Target, an aminotransferase class I/class II large domain-containing protein from a Campylobacterota bacterium (possibly a single domain of it): MVRYEIFAKEKGIRYIESYTNFITFLLGSKNSTKISNALLKRGIIVRDLASYGMNAIRITIGDERQNDRFFEEAERLL

Starting design, an 87-residue minibinder: NPPTKRERKLYSKLSSLLPTLIVAYLDDPNAMKNPKARKIWKKAQKVIDEIIKVSKSKELIRVAKKFKNDPSLEGISAINKAVPKLL

The predicted pose of the binder on its target:
Amino acid sequence: MVRYEIFAKEKGIRYIESYTNFITFLLGSKNSTKISNALLKRGIIVRDLASYGMNAIRITIGDERQNDRFFEEAERLL
Amino acid sequence: NPPTKRERKLYSKLSSLLPTLIVAYLDDPNAMKNPKARKIWKKAQKVIDEIIKVSKSKELIRVAKKFKNDPSLEGISAINKAVPKLL
Repeated sequence: MVRYEIFAKEKGIRYIESYTNFITFLLGSKNSTKISNALLKRGIIVRDLASYGMNAIRITIGDERQNDRFFEEAERLL
Repeated sequence: NPPTKRERKLYSKLSSLLPTLIVAYLDDPNAMKNPKARKIWKKAQKVIDEIIKVSKSKELIRVAKKFKNDPSLEGISAINKAVPKLL
């Protein structure tokens, strides 16, 4: 959880606090569907919330290896 | 037909509340039993009641009334899609 919050704060990304194994990034001007699709092409699965009218992605917080993969790809895309 | 000043305030308030409700329900299907989520829901309900009275959007009124009668994630989603996103 803390790594995801630090990443969001460093990128200026707002997020919704979670008490579960999820964190939601509010992507502002970046299109959540484009970001979600780009991450999927790189093997990273997130939930695009555009279907709920939110320009946001919900990320499942994984193990260290899964998290490392997310940050590697997300650094270039976010 | 742009929204009135009152409509803009209501839409802005609703837009600030709904994302947290959507996430709460996605994280836990029983989110409405959670006191924090219920507090946010009560605030949103007051805004929705005002929107039904004053909004010029027939679609927003329709989905808002449907959600009041049968609360669901699908209903919150429909409202969030229908509410104008204002700068």

The target site comprised strand residues Ile16, Glu17, Thr24, Leu26 and Arg58, helical residues Ser51 and Tyr52, and loop residues Arg14, Ser18, Tyr19, Thr20, Arg47, Leu49, Gly53 and Met54. All structures and binding effects reported here were computed, and none was measured. Every mutation was in the binder, and each mutant was compared with its parent, the best design up to that point. The starting design had no reliable pose on the target.

## Mutant 1

L26F was disfavored by the calculation. It placed an aromatic ring in binder helix 1, but neither version docked reliably, so contacts could not explain the difference.

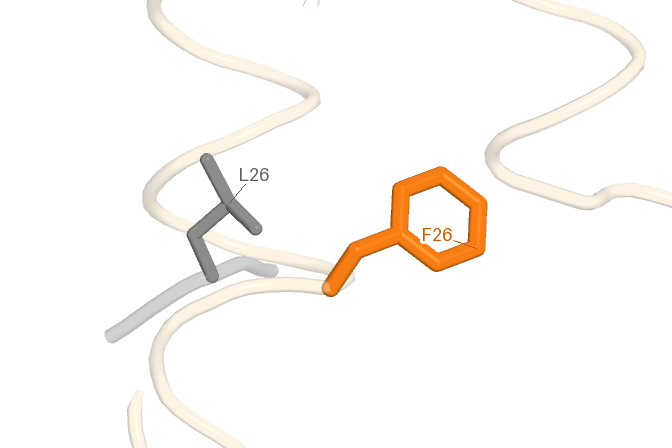
L26F with the old binder laid onto the new pose, old side chain gray and new orange; target residues, blue in the close-ups, are too distant to appear here. Here and below, any dashes link polar atoms that lie close in one sampled model; the discussion ignores those that don't recur across predictions.

## Mutant 2

With L26V/D27N/L73V/S77N, predicted affinity decreased. Two leucines were shortened, an acid neutralized and a serine enlarged across helices 1 and 4. The pose remained uncertain, and no single mutation could be blamed.

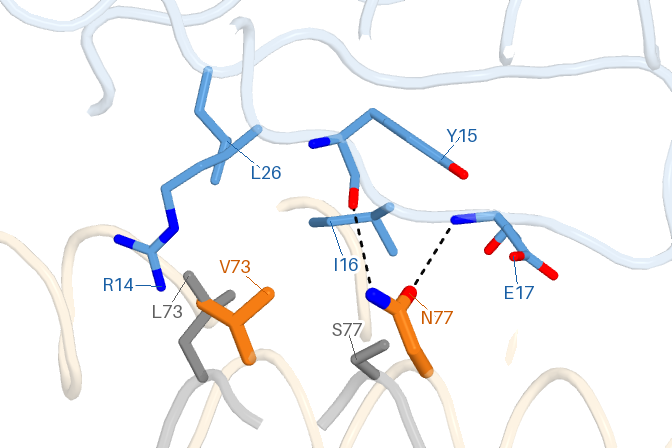
S77N and L73V, with the old binder laid onto the new pose, beside target Arg14, Tyr15, Ile16, Glu17 and Leu26.

## Mutant 3

The predicted effect of I22M/L26P/L73F/N80T was negative, again without a settled binding mode. Proline may have disturbed helix 1, but its effect was not separated from the other three mutations.

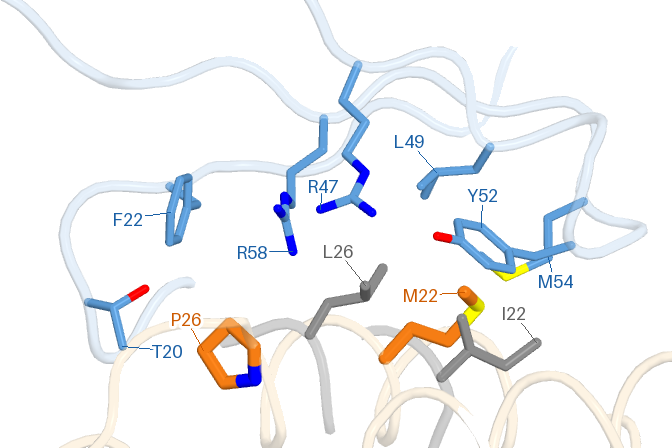
L26P and I22M near target Leu49, Tyr52, Met54 and Arg58.

## Mutant 4

K36L left predicted affinity about unchanged. The leucine, replacing a positive charge in helix 2, found no lasting partner on the target, and the starting design remained the parent.

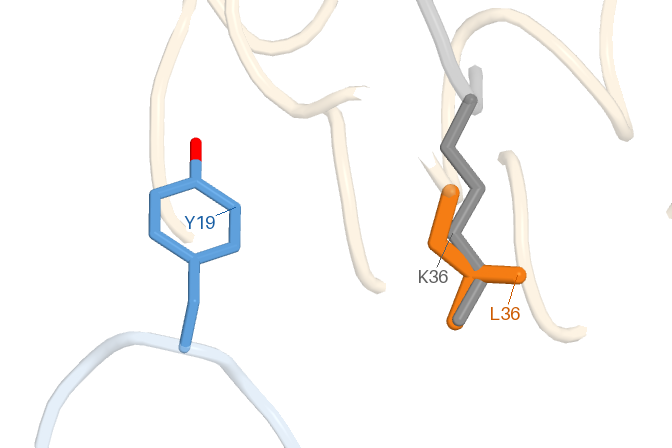
K36L near target Tyr19.

## Mutant 5

V23S/D27E/K36A was predicted to bind more weakly. Helix 1 traded a hydrophobic residue for a polar one and gained a longer acid, while helix 2 lost a charge. No dependable pose emerged to show why this hurt.

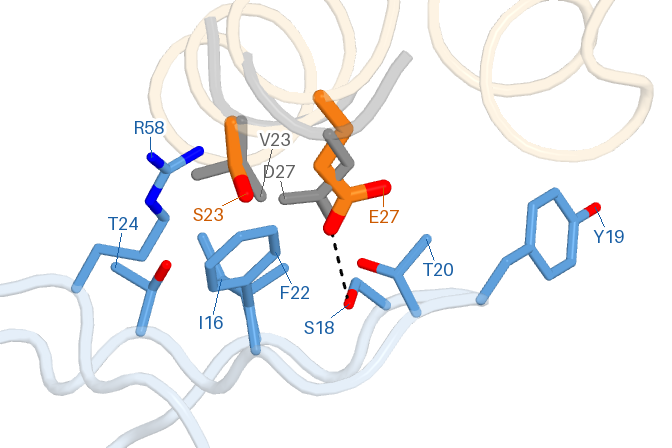
D27E and V23S near target Ile16, Ser18, Thr24 and Arg58.

## Mutant 6

With S12K/A24R, the modelled interface improved, and a defined pose appeared. Both mutations lay in helix 1. Binder Arg24 hydrogen-bonded to the backbone of target Glu17 and to Tyr19, and also packed against that tyrosine, whereas Lys12 made no consistent contact. Arginine offers reach and hydrogen-bond donors that alanine lacks, making it the likelier contributor, although it was not tested alone. This mutant became the parent.

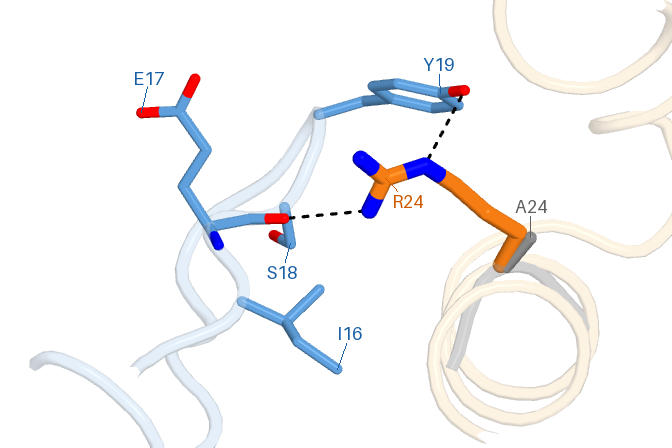
A24R beside target Ile16, Glu17, Ser18 and Tyr19.

## Mutant 7

P19V/R24Q/D49K/N80L was roughly neutral in the calculation and was not kept. Binder Val19 lay against target Met54 as proline had, Gln24 lost the arginine's contacts, and position 49 in helix 2 stayed off the interface. In helix 4, Leu80 exchanged hydrogen bonds to the target's Tyr52 and Gly53 backbone for packing on Gly53, and binder Leu26 gained contact with target Leu49. Gains and losses may have cancelled.

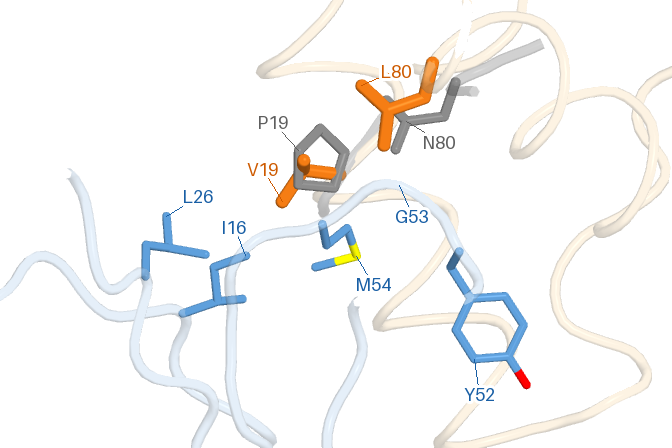
N80L and P19V near target Ile16, Tyr52, Gly53 and Met54.

## Mutant 8

Predicted affinity decreased with N80W. The tryptophan packed on target Gly53 and retained a hydrogen bond to its backbone, but not to that of Tyr52. Binder Leu26 reached target Leu49, while binder Arg24 lost its bond to Glu17. The bulky ring may have shifted the binder enough to disturb that distant contact.

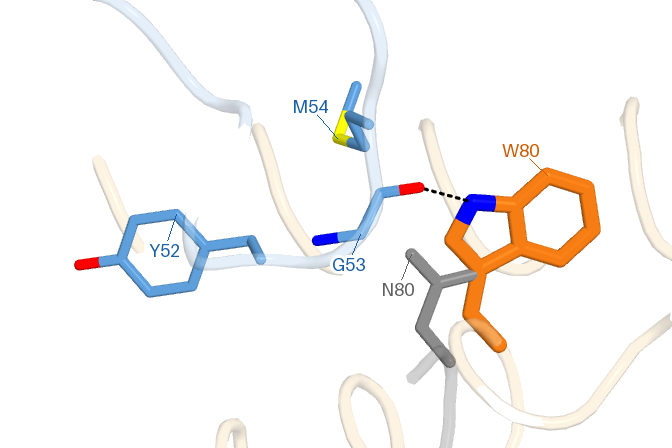
N80W beside target Tyr52, Gly53 and Met54.

## Mutant 9

N34Q had essentially no predicted effect. This binder loop residue already rested against target Tyr19, and the longer amide added a hydrogen bond to it. The extra bond brought no evident benefit, and the parent was retained.

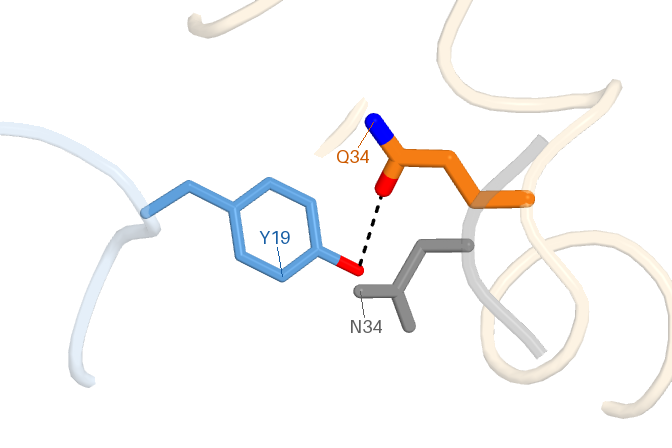
N34Q beside target Tyr19.

## Mutant 10

The modelled interface deteriorated with V23S/D27E/S77G, and the defined pose was lost. In the parent, binder Val23 packed on target Ile16 and Thr24, and Ser77 on Tyr52. Binder Asp27 hydrogen-bonded to target Ser18, touched Phe22 and formed a salt bridge with Arg58. Reduced hydrophobic contact, a misplaced carboxylate or a helix loosened by glycine could each have contributed.

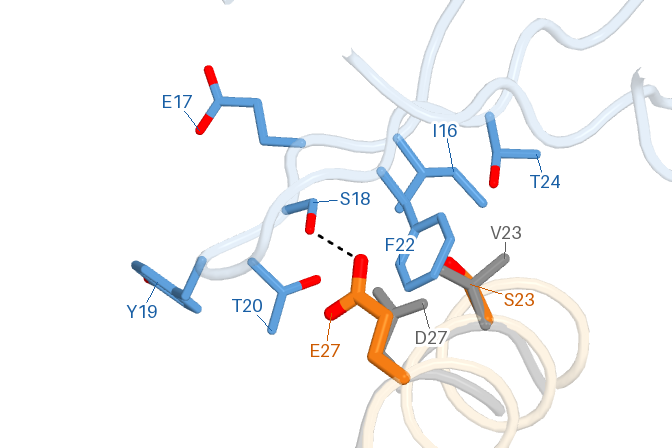
D27E and V23S near target Ile16, Ser18, Phe22 and Thr24.

## Mutant 11

N80L alone was favored by the calculation and carried forward. Leucine gave up the asparagine's two backbone hydrogen bonds and packed on target Gly53, while binder Leu26 gained contact with target Leu49. The exposed surface at a glycine apparently suited a medium-sized hydrophobic group better than an amide or tryptophan. The result also suggested that the other mutations in mutant 7 had together offset this gain.

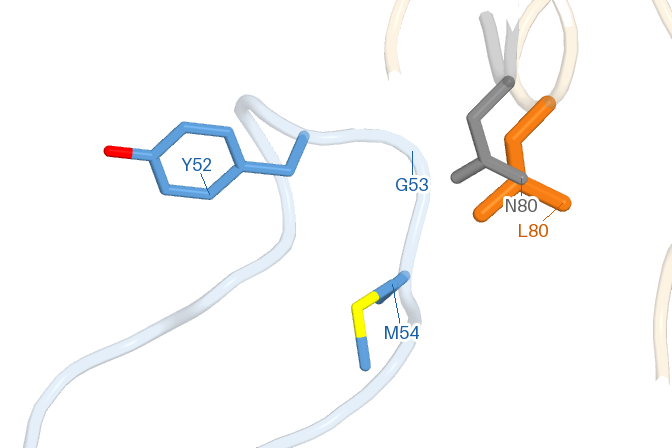
N80L beside target Tyr52, Gly53 and Met54.

## Mutant 12

P19A/R24K/L73E/K81R was predicted to bind much more weakly and no longer docked reliably. All four binder positions had been in contact with the target: Pro19 with Met54, Arg24 with Glu17 and Tyr19, Leu73 with Tyr52, and Lys81 with Ser51, Tyr52 and Gly53. Putting a charge where leucine had met an aromatic ring was one plausible cause, but the four effects could not be separated.

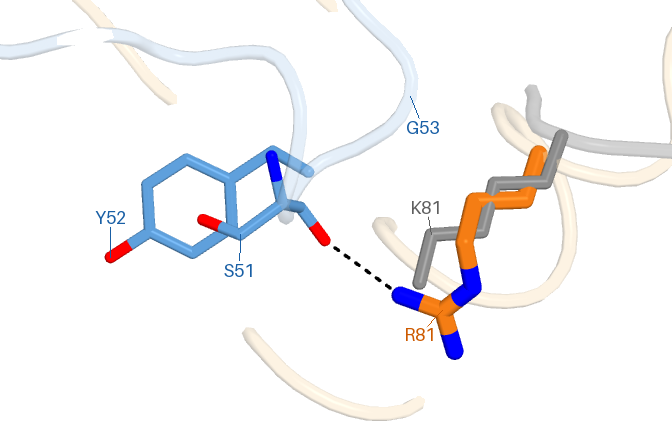
K81R beside target Ser51, Tyr52 and Gly53.

## Mutant 13

Predicted affinity increased with S16D/P19E/A37V/P84Q, which became the parent. In helix 1, Asp16 formed a salt bridge with target Arg14 where serine had made no lasting contact, and Glu19 preserved the packing on Met54. Binder Val37 stayed clear of the target, and Gln84 only grazed Gly53. Packing also appeared between binder Leu26 and target Arg58, Asp27 and Ser18, and Leu80 and Met54. Charge pairing and removal of a helical proline were both plausible contributors, though neither was isolated.

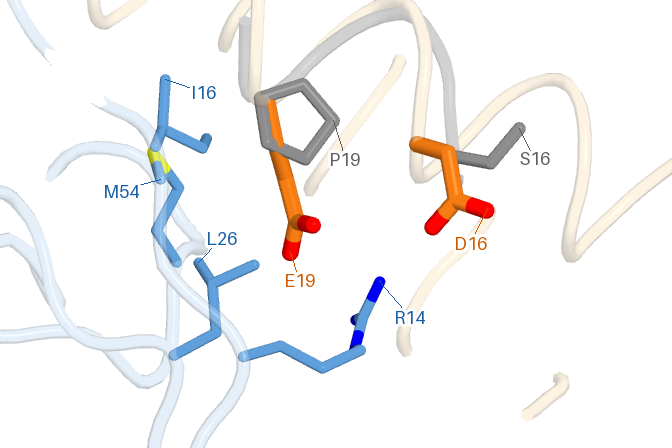
P19E and S16D near target Arg14, Ile16, Leu26 and Met54.

## Mutant 14

The predicted effect of T20V/K36R/A64L was strongly negative. Binder Val20, like the threonine before it, only brushed target Ile16; Arg36 brushed Tyr19, and Leu64 in helix 3 made no stable contact. The losses came in helix 4, where Leu80 left target Met54 and Lys81 lost its Ser51 hydrogen bond and Tyr52 packing. This suggested an indirect effect on the arrangement of the helices.

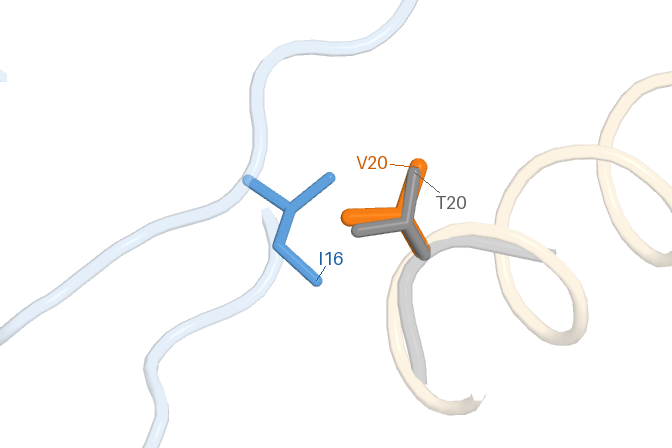
T20V beside target Ile16.

## Mutant 15

I40R sharply decreased predicted affinity, although neither residue at this helix 2 position held a contact with the target. Binder Asp27 gained packing on target Phe22, but the Asp16 salt bridge to target Arg14 disappeared, as did the packing of binder Leu26 on Leu49 and Arg58. The isoleucine may have supported the binder's fold in a way that a long, charged side chain could not.

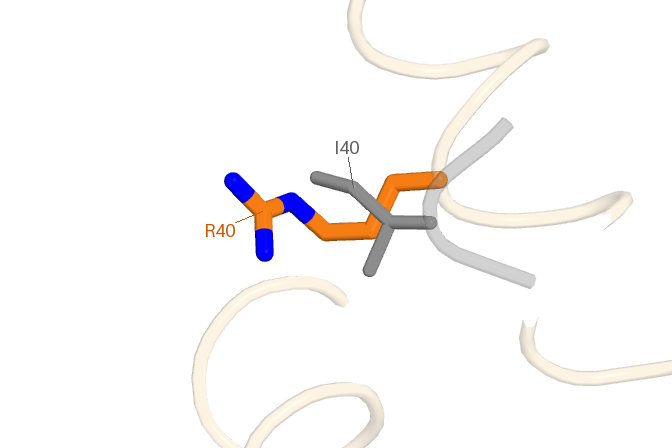
I40R, with no target residue close enough to be drawn.

## Mutant 16

With R24H, the modelled interface deteriorated markedly. Arginine had hydrogen-bonded to the target's Glu17 backbone and to Tyr19 while packing on the latter; the shorter histidine merely grazed Tyr19. A new hydrogen bond from binder Asp27 to target Thr20 did not compensate. This single mutation supported the importance of arginine's reach and donor groups.

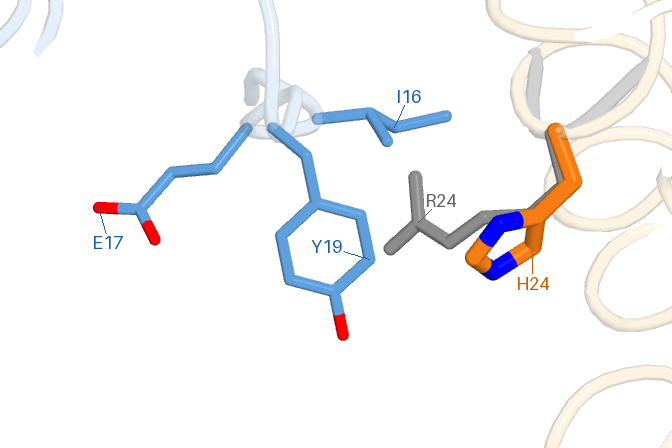
R24H near target Ile16, Glu17 and Tyr19.

## Mutant 17

T20V/K36R/F67K was predicted to bind more tightly and became the parent. The contacts did not explain the gain: binder Val20 still only skimmed target Ile16, Arg36 and Lys67 had no regular partner, and Arg24 lost its packing on target Tyr19. Mutant 14 had the same parent and shared T20V/K36R, so the contrast pointed to helix 3. A64L may have been harmful, F67K helpful, or both.

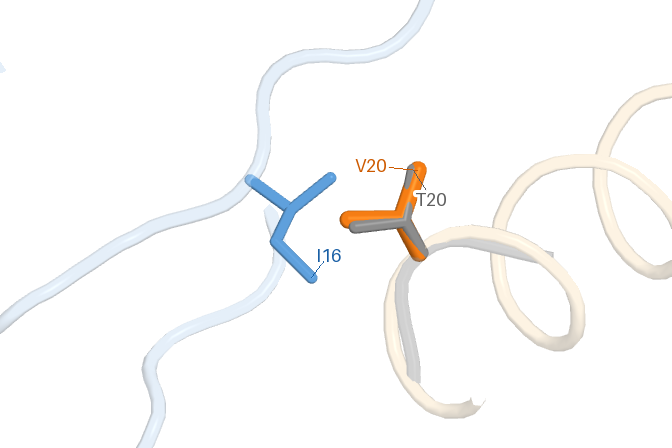
T20V beside target Ile16.

## Mutant 18

D27N was strongly disfavored by the calculation. Asparagine kept the hydrogen bond to target Ser18 and packed on Phe22 instead of Ser18, but the salt bridge with Arg58 became a neutral hydrogen bond. Binder Leu26 swapped its packing on Arg58 for a backbone hydrogen bond, while Arg24 lost target Glu17 and Leu80 lost Met54. Because the two side chains are similar in size, the negative charge was probably what mattered.

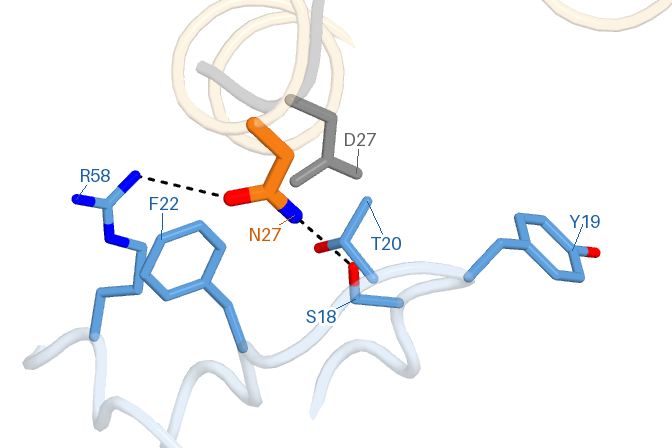
D27N near target Ser18, Phe22 and Arg58.

## Resulting design

Mutant 17 was the best design overall, with a confidently modelled interface and far stronger predicted binding than the start. It carried S12K/S16D/P19E/T20V/A24R/K36R/A37V/F67K/N80L/P84Q.

Final sequence: NPPTKRERKLYKKLSDLLEVLIVRYLDDPNAMKNPRVRKIWKKAQKVIDEIIKVSKSKELIRVAKKKKNDPSLEGISAILKAVQKLL

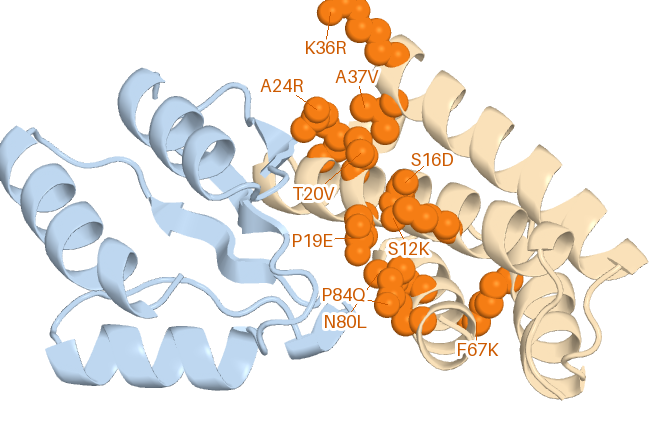
The final complex, with the target pale blue, the binder pale orange and side chains that differ from the start as orange spheres.

The predictions favored a binder that met this target with helices 1 and 4. Single mutations gave the clearest support to three binder positions: arginine at 24 to reach the target's Glu17 backbone, aspartate at 27 to pair with Arg58 and hydrogen-bond to Ser18, and leucine at 80 to cover Gly53 and Met54.

The remaining contacts were less directly tested. Binder Ile22, Leu26 and Leu73 supplied hydrophobic packing around target Tyr52, while Ser77 and Lys81 combined packing there with hydrogen bonds to the Tyr52 and Ser51 backbone, respectively. Binder Val23 covered target Ile16 and Thr24, and Glu19 lay against Met54. An acid at binder position 16 paired with target Arg14, whereas binder Lys12 left a like charge near that arginine and was not shown to help.

The calculations argued against histidine at binder position 24, a neutral amide at 27 and tryptophan at 80, and no mutant that replaced Val23, Leu26 or Leu73 was favored. They also favored keeping isoleucine rather than arginine at binder position 40, despite its lack of direct contact with the target.